# Minibinder mutations against a Nudix hydrolase domain-containing protein

Target sequence: MQGDGDGWVFDADGQRYWGRHGAAGLLLTAPLGDDVDGIAVLLQHRAVWSHQGGTWGLPGGARDSHETVEQAAVREAHEEAGIAASDLEVTDSVVTHRASSGWTYTTVIARTAHQITTVANGESAELRWVPSTSVADLPLHPGLALAWPALVDRLQF

Starting minibinder: SMTEKEMKKLFAKLKKLLEKNKKLTKEEDEESEKMIKALKKYLKKHLDDKKMRKYYVALIEFIFYHF

The two are predicted to dock like this:
């Protein structure tokens, strides 16, 4: 597939968003442990040379026109973090940002049976399973920080 | 086809362009779009390389810095 979702969208105030067909990111969940109540979520540490370096966020990107938001989130998780689609089950999708132009970002919630060690591509040192109750204590990417209260209410295992 | 050295130069140029101000001219919008597409095309071919995957993640973060 060509990246036909690649492109800028502008709102009335000149705020720009990447994605002609919106964007999606993956919030992956797992049990805290065997027979342990609670949920961990997989966060990705941002590259050190970005302006948001040292913050934690979700893999994600622009949706292509042939994809659902769920397919886009799962594809981006594979591309960015090496997570295999066969290891996860999508359980929910939530629009967590809507621009005045109609551009949307959807957070796709998925679950796995256990806390994957990111076996596919060796990026495990930059991926971290975080108890859902501890996520707000991390330096989160601004978009995730803003959305987190609503997202945490939707997490159920 | 693009080399790694050319990719790094292009990424640095993109960062300068987008950090310049909040509003871009129509020409700057078109130029940055072309630069992002070229960078994604190169980086997505090399995602099995840990260093290139880090560049890809940084590109994505840079263009989605609010989300």
């Amino acid at each position: 597939m060509q990246g036909d979702g690649d492109g800028w969208v502008f709102d009335a105030d000149g705020q720009r968003y990447w994605g002609r067909h919106g964007a999606a990111g993956l919030l992956l969940t797992a049990p805290l442990g065997d027979d342990v109540d609670g949920i961990a979520v997989l966060l990705q540490h941002r590259a050190v040379w970005s302006h948001q370096g040292g913050t934690w966020g979700l893999p994600g990107g622009a949706r292509d026109s042939h994809e659902t938001v769920e397919q886009a989130a799962v594809r981006e998780a594979h591309e960015e973090a090496g997570i295999a689609a066969s290891d996860l089950e999508v359980t929910d999708s939530v629009v967590t940002h809507r621009a005045s132009s109609g551009w949307t970002y959807t957070t796709v919630i998925a679950r796995t049976a256990h806390q994957i060690t990111t076996v596919a591509n060796g990026e495990s040192a930059e991926l971290r399973w975080v108890p859902s109750t501890s996520v707000a204590d991390l330096p989160l990417h601004p978009g995730l920080a803003l959305a987190w209260p609503a997202l945490v209410d939707r997490l159920q295992f | 086809s693009m080399t790694e050295k050319e990719m790094k130069k292009l990424f640095a140029k993109l960062k300068k362009l987008l950090e310049k101000n909040k509003k871009l001219t129509k020409e700057e919008d078109e130029e940055s779009e072309k630069m992002i597409k070229a960078l994604k095309k190169y980086l997505k071919k090399h995602l099995d390389d840990k260093k290139m995957r880090k560049y890809y993640v940084a590109l994505i973060e840079f263009i989605f810095y609010h989300f």

Every structure and binding outcome below was predicted by computer rather than measured.

## Trial 1: E33K+I36V+I63E+F67Y

E33K+I36V+I63E+F67Y gave a large loss in predicted affinity against the starting design, which served as the reference. No reliable pose emerged. In the reference, binder Glu33 paired with target Arg20, and binder Ile36 and Ile63 covered target Trp8 and Trp18. Reversing that charge and putting a carboxylate into the hydrophobic patch could both have hurt.

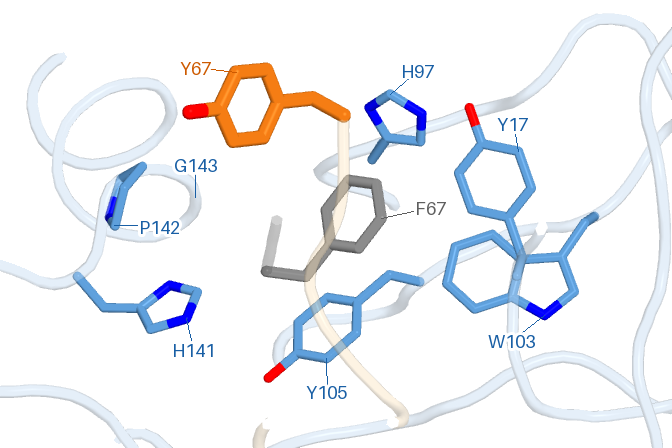
F67Y overlaid on the earlier pose near target Trp103 and Tyr105, with the old side chain gray, the new one orange and target residues blue. Here and below, any dashes link polar atoms that lie close in one sampled model; the description keeps to bonds found in a majority of the models.

## Trial 2: K37D+K40M+E61L+F67Y

Of the reference and K37D+K40M+E61L+F67Y, the reference was by far the better predicted binder. The variant had no trustworthy pose. Binder Lys37 and Lys40 had both touched target Asp6, so the mutations may have traded attraction for repulsion there. On the binder's third helix, Leu61 also could not replace the hydrogen bond from Glu61 to target Ser50.

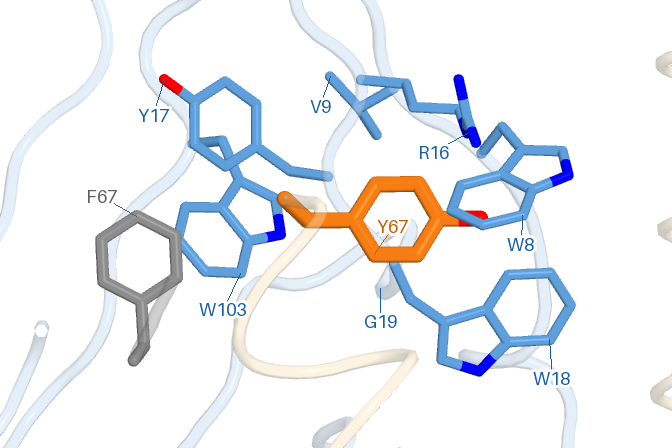
F67Y overlaid on the earlier pose, with target Tyr17, Trp18 and Trp103.

## Trial 3: L47E+R53I+F67V

Predicted binding by L47E+R53I+F67V trailed the reference badly. Binder Leu47 had rested against target Glu79, which the like-charged Glu47 only grazed. Binder Ile53 lost the arginine's hydrogen bond to the Glu79 backbone and its contact with target Glu80. At the binder's C-terminus, Phe67 had reached target Tyr17, His97, Trp103 and Tyr105, whereas the smaller valine kept only Tyr105.

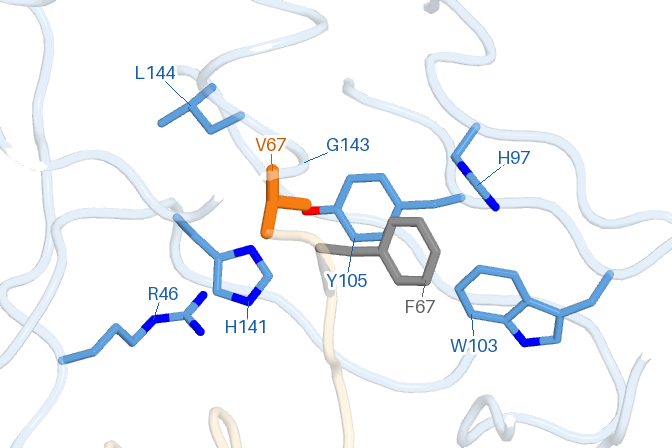
F67V beside target His97, Trp103 and Tyr105.

## Trial 4: N21S+K54Y+F67E

Against the reference, N21S+K54Y+F67E roughly tied on predicted affinity and was not kept. Binder Ser21 brushed target Arg16, and binder Tyr54 lay against target Ser124, giving up the lysine's salt bridge to target Glu126. Binder Glu67 made no lasting contact. The tie suggested that neither that salt bridge nor the terminal aromatic ring was essential.

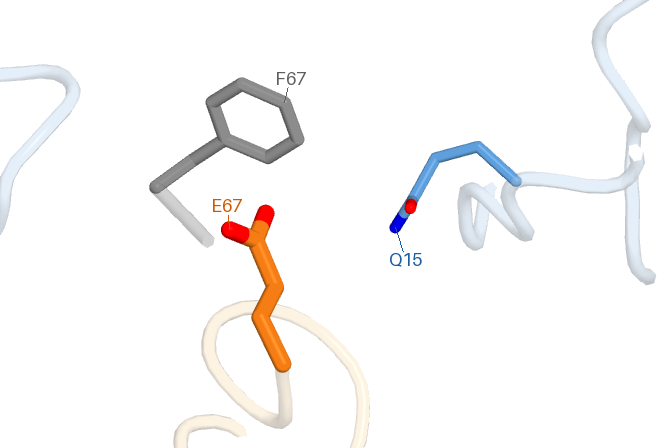
F67E near target Gln15, with the old binder overlaid on the new pose.

## Trial 5: F11L+L24Y+Y56K+F67W

With F11L+L24Y+Y56K+F67W, predicted binding declined. Several contacts looked attractive: binder Tyr24 hydrogen-bonded to target Arg16, binder Trp67 extended to target His141 and Gly143, and binder Lys56 replaced the tyrosine's hydrogen bonds to target Glu76 and Glu79 with salt bridges. However, binder Leu11 lost the contact Phe11 had made with target Trp49. Giving up aromatic rings at binder positions 11 and 56 may have outweighed the gains.

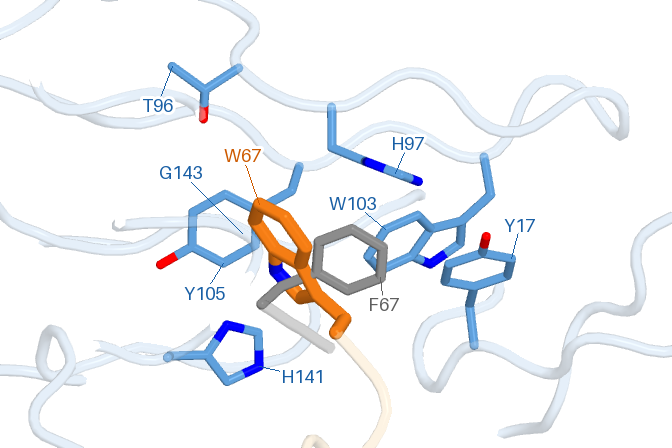
F67W among target Tyr17, His97, Trp103, Tyr105 and His141.

## Trial 6: L18Y+L47N+A58L

L18Y+L47N+A58L brought a loss in predicted affinity. Binder position 18 moved from target Trp8 to target Arg16, and binder Asn47 hydrogen-bonded to the backbone of target Glu79 where leucine had simply packed. Binder Leu58 still touched target Trp49, but binder Tyr55 no longer did, perhaps because the larger side chain crowded it out.

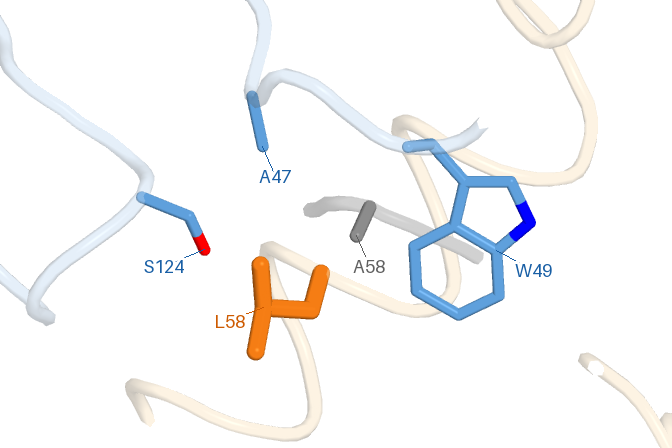
A58L beside target Ala47, Trp49 and Ser124.

## Trial 7: E19A+L24N+E33M+R53M

Between E19A+L24N+E33M+R53M and the reference, the predictions favored the reference. Binder Ala19 lost the glutamate's hydrogen bond to target His51. Binder Met33 still lay against target Gly7 and Trp18 but could not pair with Arg20, and binder Met53 lost the hydrogen bond to the target's Glu79 backbone. Nonpolar side chains apparently could not stand in for these polar links.

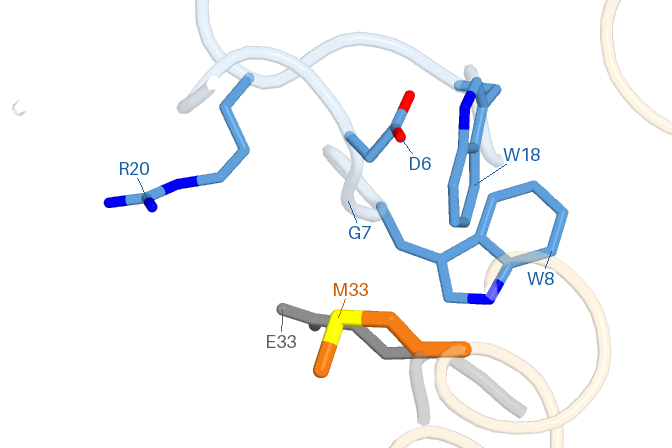
E33M with target Gly7, Trp18 and Arg20.

## Trial 8: L24P+I36F+I63Y+H66T

Modelled binding by L24P+I36F+I63Y+H66T fell far short of the reference, with no dependable pose. Binder positions 24 and 66 had been peripheral, while Ile36 and Ile63 sat directly on target Trp8 and Trp18. Aromatic rings may have been too bulky for that patch, although the proline could also have disturbed its loop.

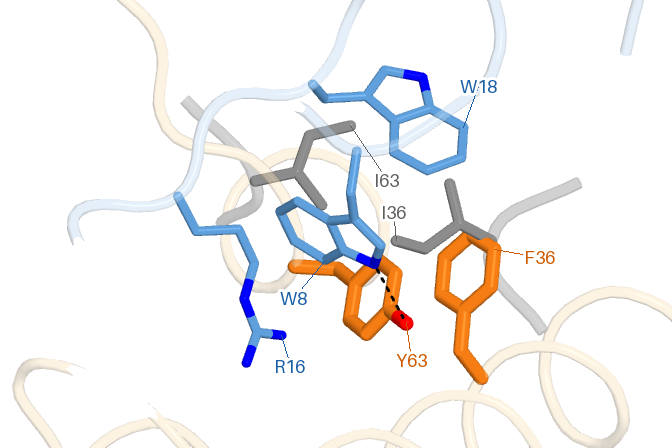
I63Y and I36F near target Trp8, Arg16 and Trp18.

## Trial 9: L18S+S32D+L47F+H66Y

L18S+S32D+L47F+H66Y lost heavily to the reference on predicted affinity and could not be placed with confidence. Binder Leu18 had leaned on target Trp8, and binder Ser32 had hydrogen-bonded to it. Shrinking one while charging the other may have unsettled that site, but the contacts could not confirm a cause.

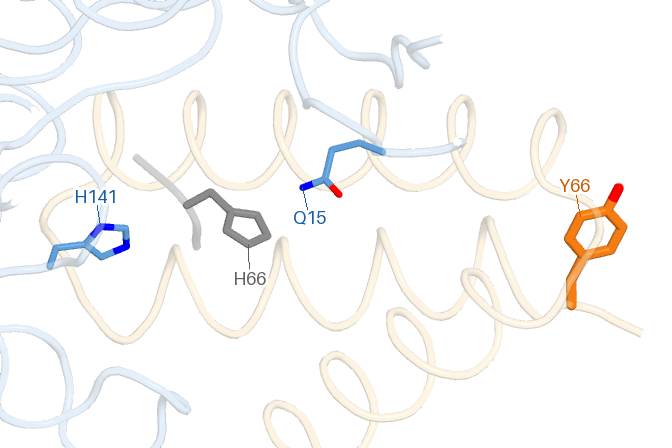
H66Y overlaid on the earlier pose, near target Gln15 and His141.

## Trial 10: K23V+D48P+F67L

When K23V+D48P+F67L was introduced, predicted binding dropped sharply and no credible pose remained. Binder Lys23 and Asp48 had contributed almost no contacts, so the interface explained little. Proline restricts the backbone and might have distorted the loop before the binder's third helix. The effect of Leu67 could not be separated out.

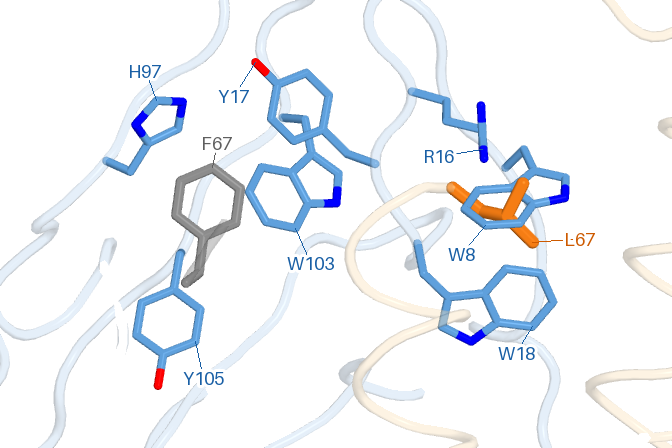
F67L overlaid on the earlier pose, with target Tyr17, His97, Trp103 and Tyr105.

## Trial 11: K15M+D29N+E61Q

K15M+D29N+E61Q gave a gain in predicted affinity and became the reference. Binder Met15 lay against target Trp49, where lysine had hydrogen-bonded to the backbone, and binder Asn29 kept the contact with target Phe10. Binder Gln61 stayed against target Arg46 and exchanged the Ser50 hydrogen bond for bonds to the backbone of target His45 and Ala47. An amide can donate hydrogen bonds as well as accept them, which may have suited this site, though the gain belonged to the whole set.

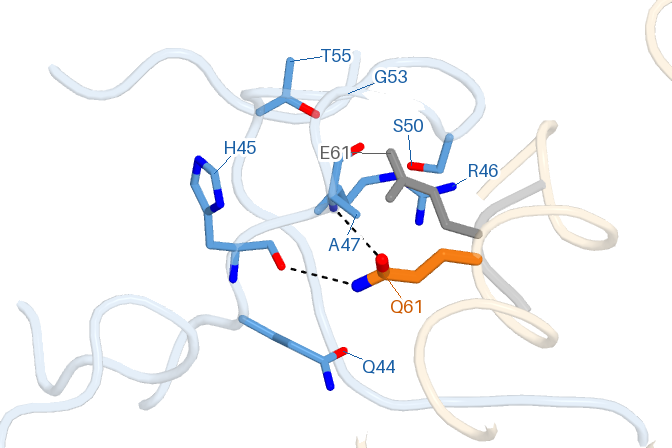
E61Q beside target His45, Arg46, Ala47 and Ser50.

## Trial 12: K40S+K50G+Y56F+F67H

Of K40S+K50G+Y56F+F67H and the new reference, the reference was much the stronger predicted binder. The pose shifted. Binder Ser40 lost the salt bridge to target Asp6, and binder His67 left the target's Tyr105 patch. Binder Phe56 still touched target Glu80 but, lacking a hydroxyl, could not hydrogen-bond to Glu76 and Glu79. Gly50 may also have loosened the binder's third helix.

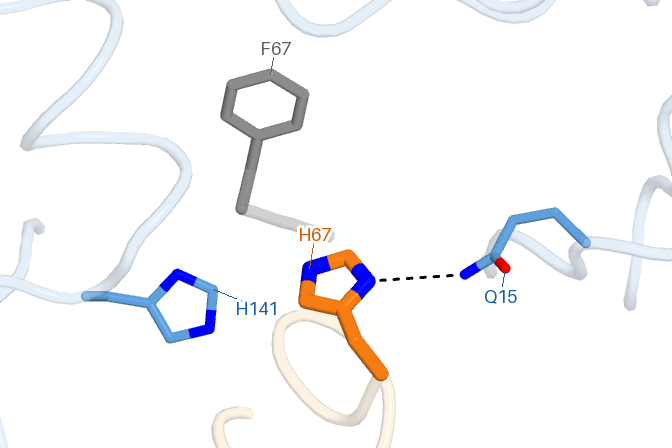
F67H near target Gln15 and His141, with the old binder overlaid on the new pose.

## Trial 13: N29I+Y56P+F62Q+F67Y

Predicted binding by N29I+Y56P+F62Q+F67Y lagged far behind the reference. In a shifted pose, binder Tyr67 made extensive contacts, including target Thr96, Tyr105 and Leu144. But binder Pro56 lost the tyrosine's hold on target Glu76, Glu79 and Glu80, and binder Gln62 let go of target His51. Proline probably disrupted the helix, which a well-nested terminus could not make up for.

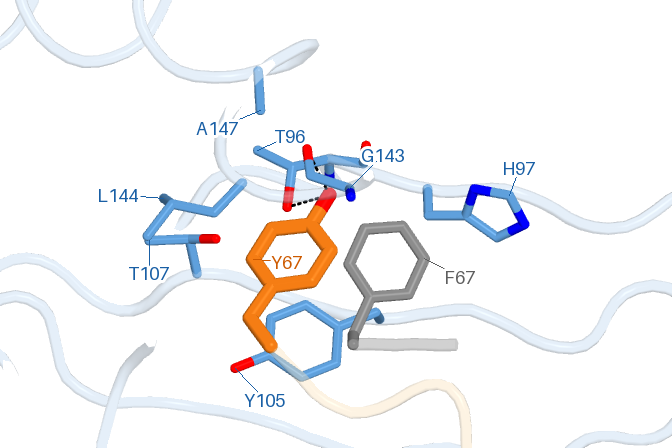
F67Y among target Thr96, Tyr105, Gly143 and Leu144.

## Trial 14: L47F+K54E+F62M+Y65W

Against the reference, L47F+K54E+F62M+Y65W lost on predicted affinity. Binder Phe47 kept the contact with target Glu79, but binder Glu54 put a like charge beside target Glu126, where lysine had formed a salt bridge. Binder Met62 and Trp65 both lost target His51, with the tryptophan settling against His141. Repulsion and the vacated His51 site were both plausible causes.

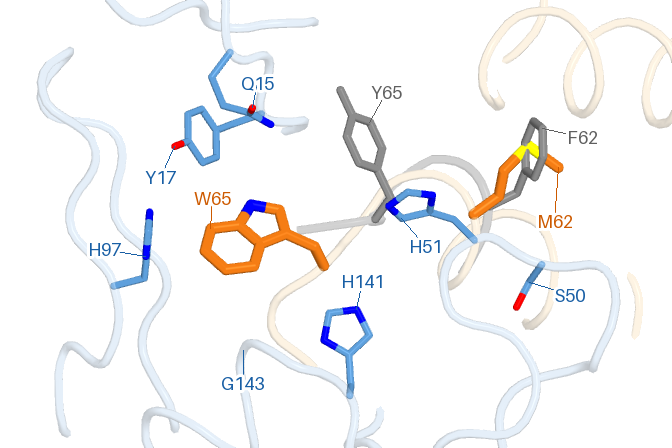
Y65W and F62M near target His51 and His141.

## Trial 15: L18E+K54H+Y65Q+F67L

With L18E+K54H+Y65Q+F67L, predicted binding improved, and this variant became the reference. Binder Glu18 traded contact with target Trp8 for a salt bridge to Arg16, which also gained a hydrogen bond from binder Asn29. Binder His54 touched target Glu126 without a salt bridge. Binder Gln65 stayed against target His51 while its backbone bonded to Gln52 and His141. Binder Leu67 nestled against target Trp103 and Tyr105, so leucine alone was unlikely to explain trial 10.

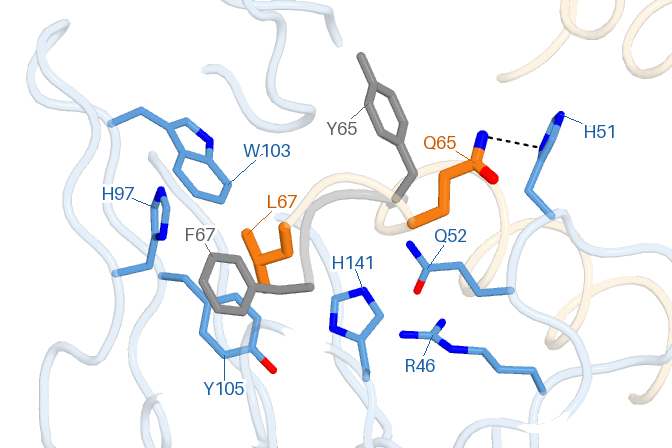
F67L and Y65Q with target His51, Gln52, Trp103, Tyr105 and His141.

## Trial 16: E18L+K23I+Q65G

E18L+K23I+Q65G produced a loss in predicted affinity. Binder Leu18 returned to target Trp8, and target Arg16 lost both its salt bridge and the hydrogen bond from binder Asn29. Binder Gly65 only skimmed target His141, while binder position 23 stayed clear of the target. This supported a role for Glu18, Gln65 or both in the previous gain.

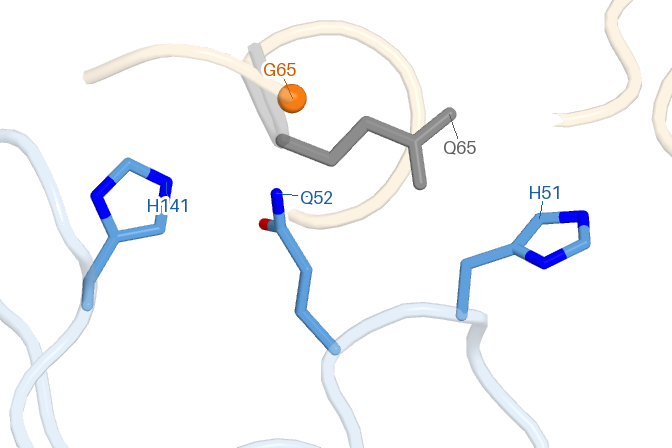
Q65G near target His51, Gln52 and His141.

## Trial 17: H54Y+V57L+Q61E+I63L

Of the reference and H54Y+V57L+Q61E+I63L, neither was clearly the better predicted binder, so the reference stayed. Binder Glu61 exchanged its backbone hydrogen bonds for a salt bridge with target Arg46. Binder Tyr54 touched target Ala47, Leu57 reached target Gln44, Arg46, Ala47 and Glu126, and Leu63 covered target Trp8 and Trp18. Meanwhile, binder Leu47 lost target Glu79, and binder Arg53 moved its backbone bonding to target Glu80. The changes appeared to balance out.

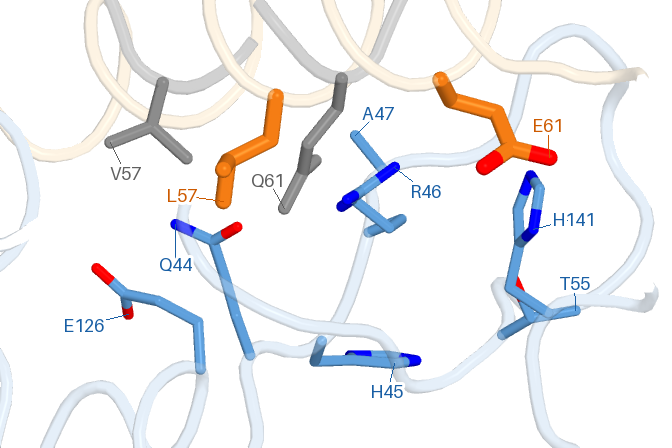
Q61E and V57L beside target Gln44, Arg46, Ala47 and Glu126.

## The resulting design

The best design came from trial 15 and carried K15M+L18E+D29N+K54H+E61Q+Y65Q+F67L. It was predicted to bind better than the start, with a confidently modelled interface.

Final sequence: SMTEKEMKKLFAKLMKLEEKNKKLTKEENEESEKMIKALKKYLKKHLDDKKMRHYYVALIQFIFQHL

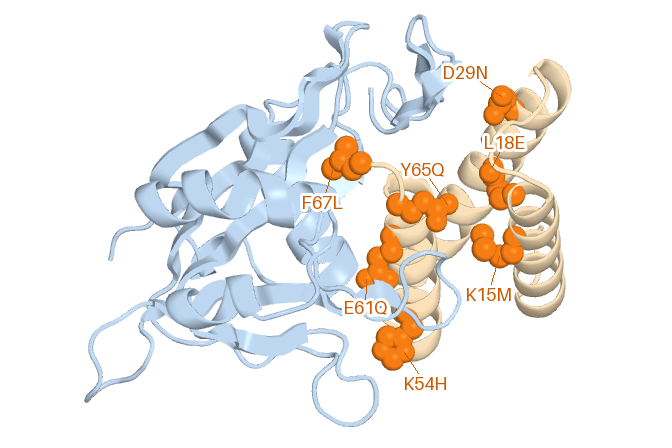
The final complex, with the target pale blue, the binder pale orange and side chains that differ from the start as orange spheres.

## What this target wants from a binder

No mutation was tested alone, so these preferences are inferences. The predictions favored medium aliphatic side chains at binder positions 36 and 63 over target Trp8 and Trp18, with binder Ser32 and Phe64 alongside. They also favored keeping binder Phe11 and the small Ala58 against target Trp49.

Around those hydrophobic contacts, the predictions favored complementary charges: binder Glu18 for target Arg16, Glu33 for target Arg20, and Lys40 for target Asp6. At the target's acidic Glu76, Glu79 and Glu80, they favored binder Leu47, Arg53 and Tyr56, since every variant replacing any of these fared worse.

Binder position 61 suited a polar side chain near target Arg46, either glutamine or, in one combination, glutamate. Glutamine at binder position 65 and leucine at 67 fitted the target's His51 and Trp103/Tyr105 regions, while extra terminal contacts did not guarantee a gain.

The predictions argued against charged or aromatic residues at binder position 63, acids facing target Asp6, Glu79 or Glu126, and proline in the third helix or the loops between helices.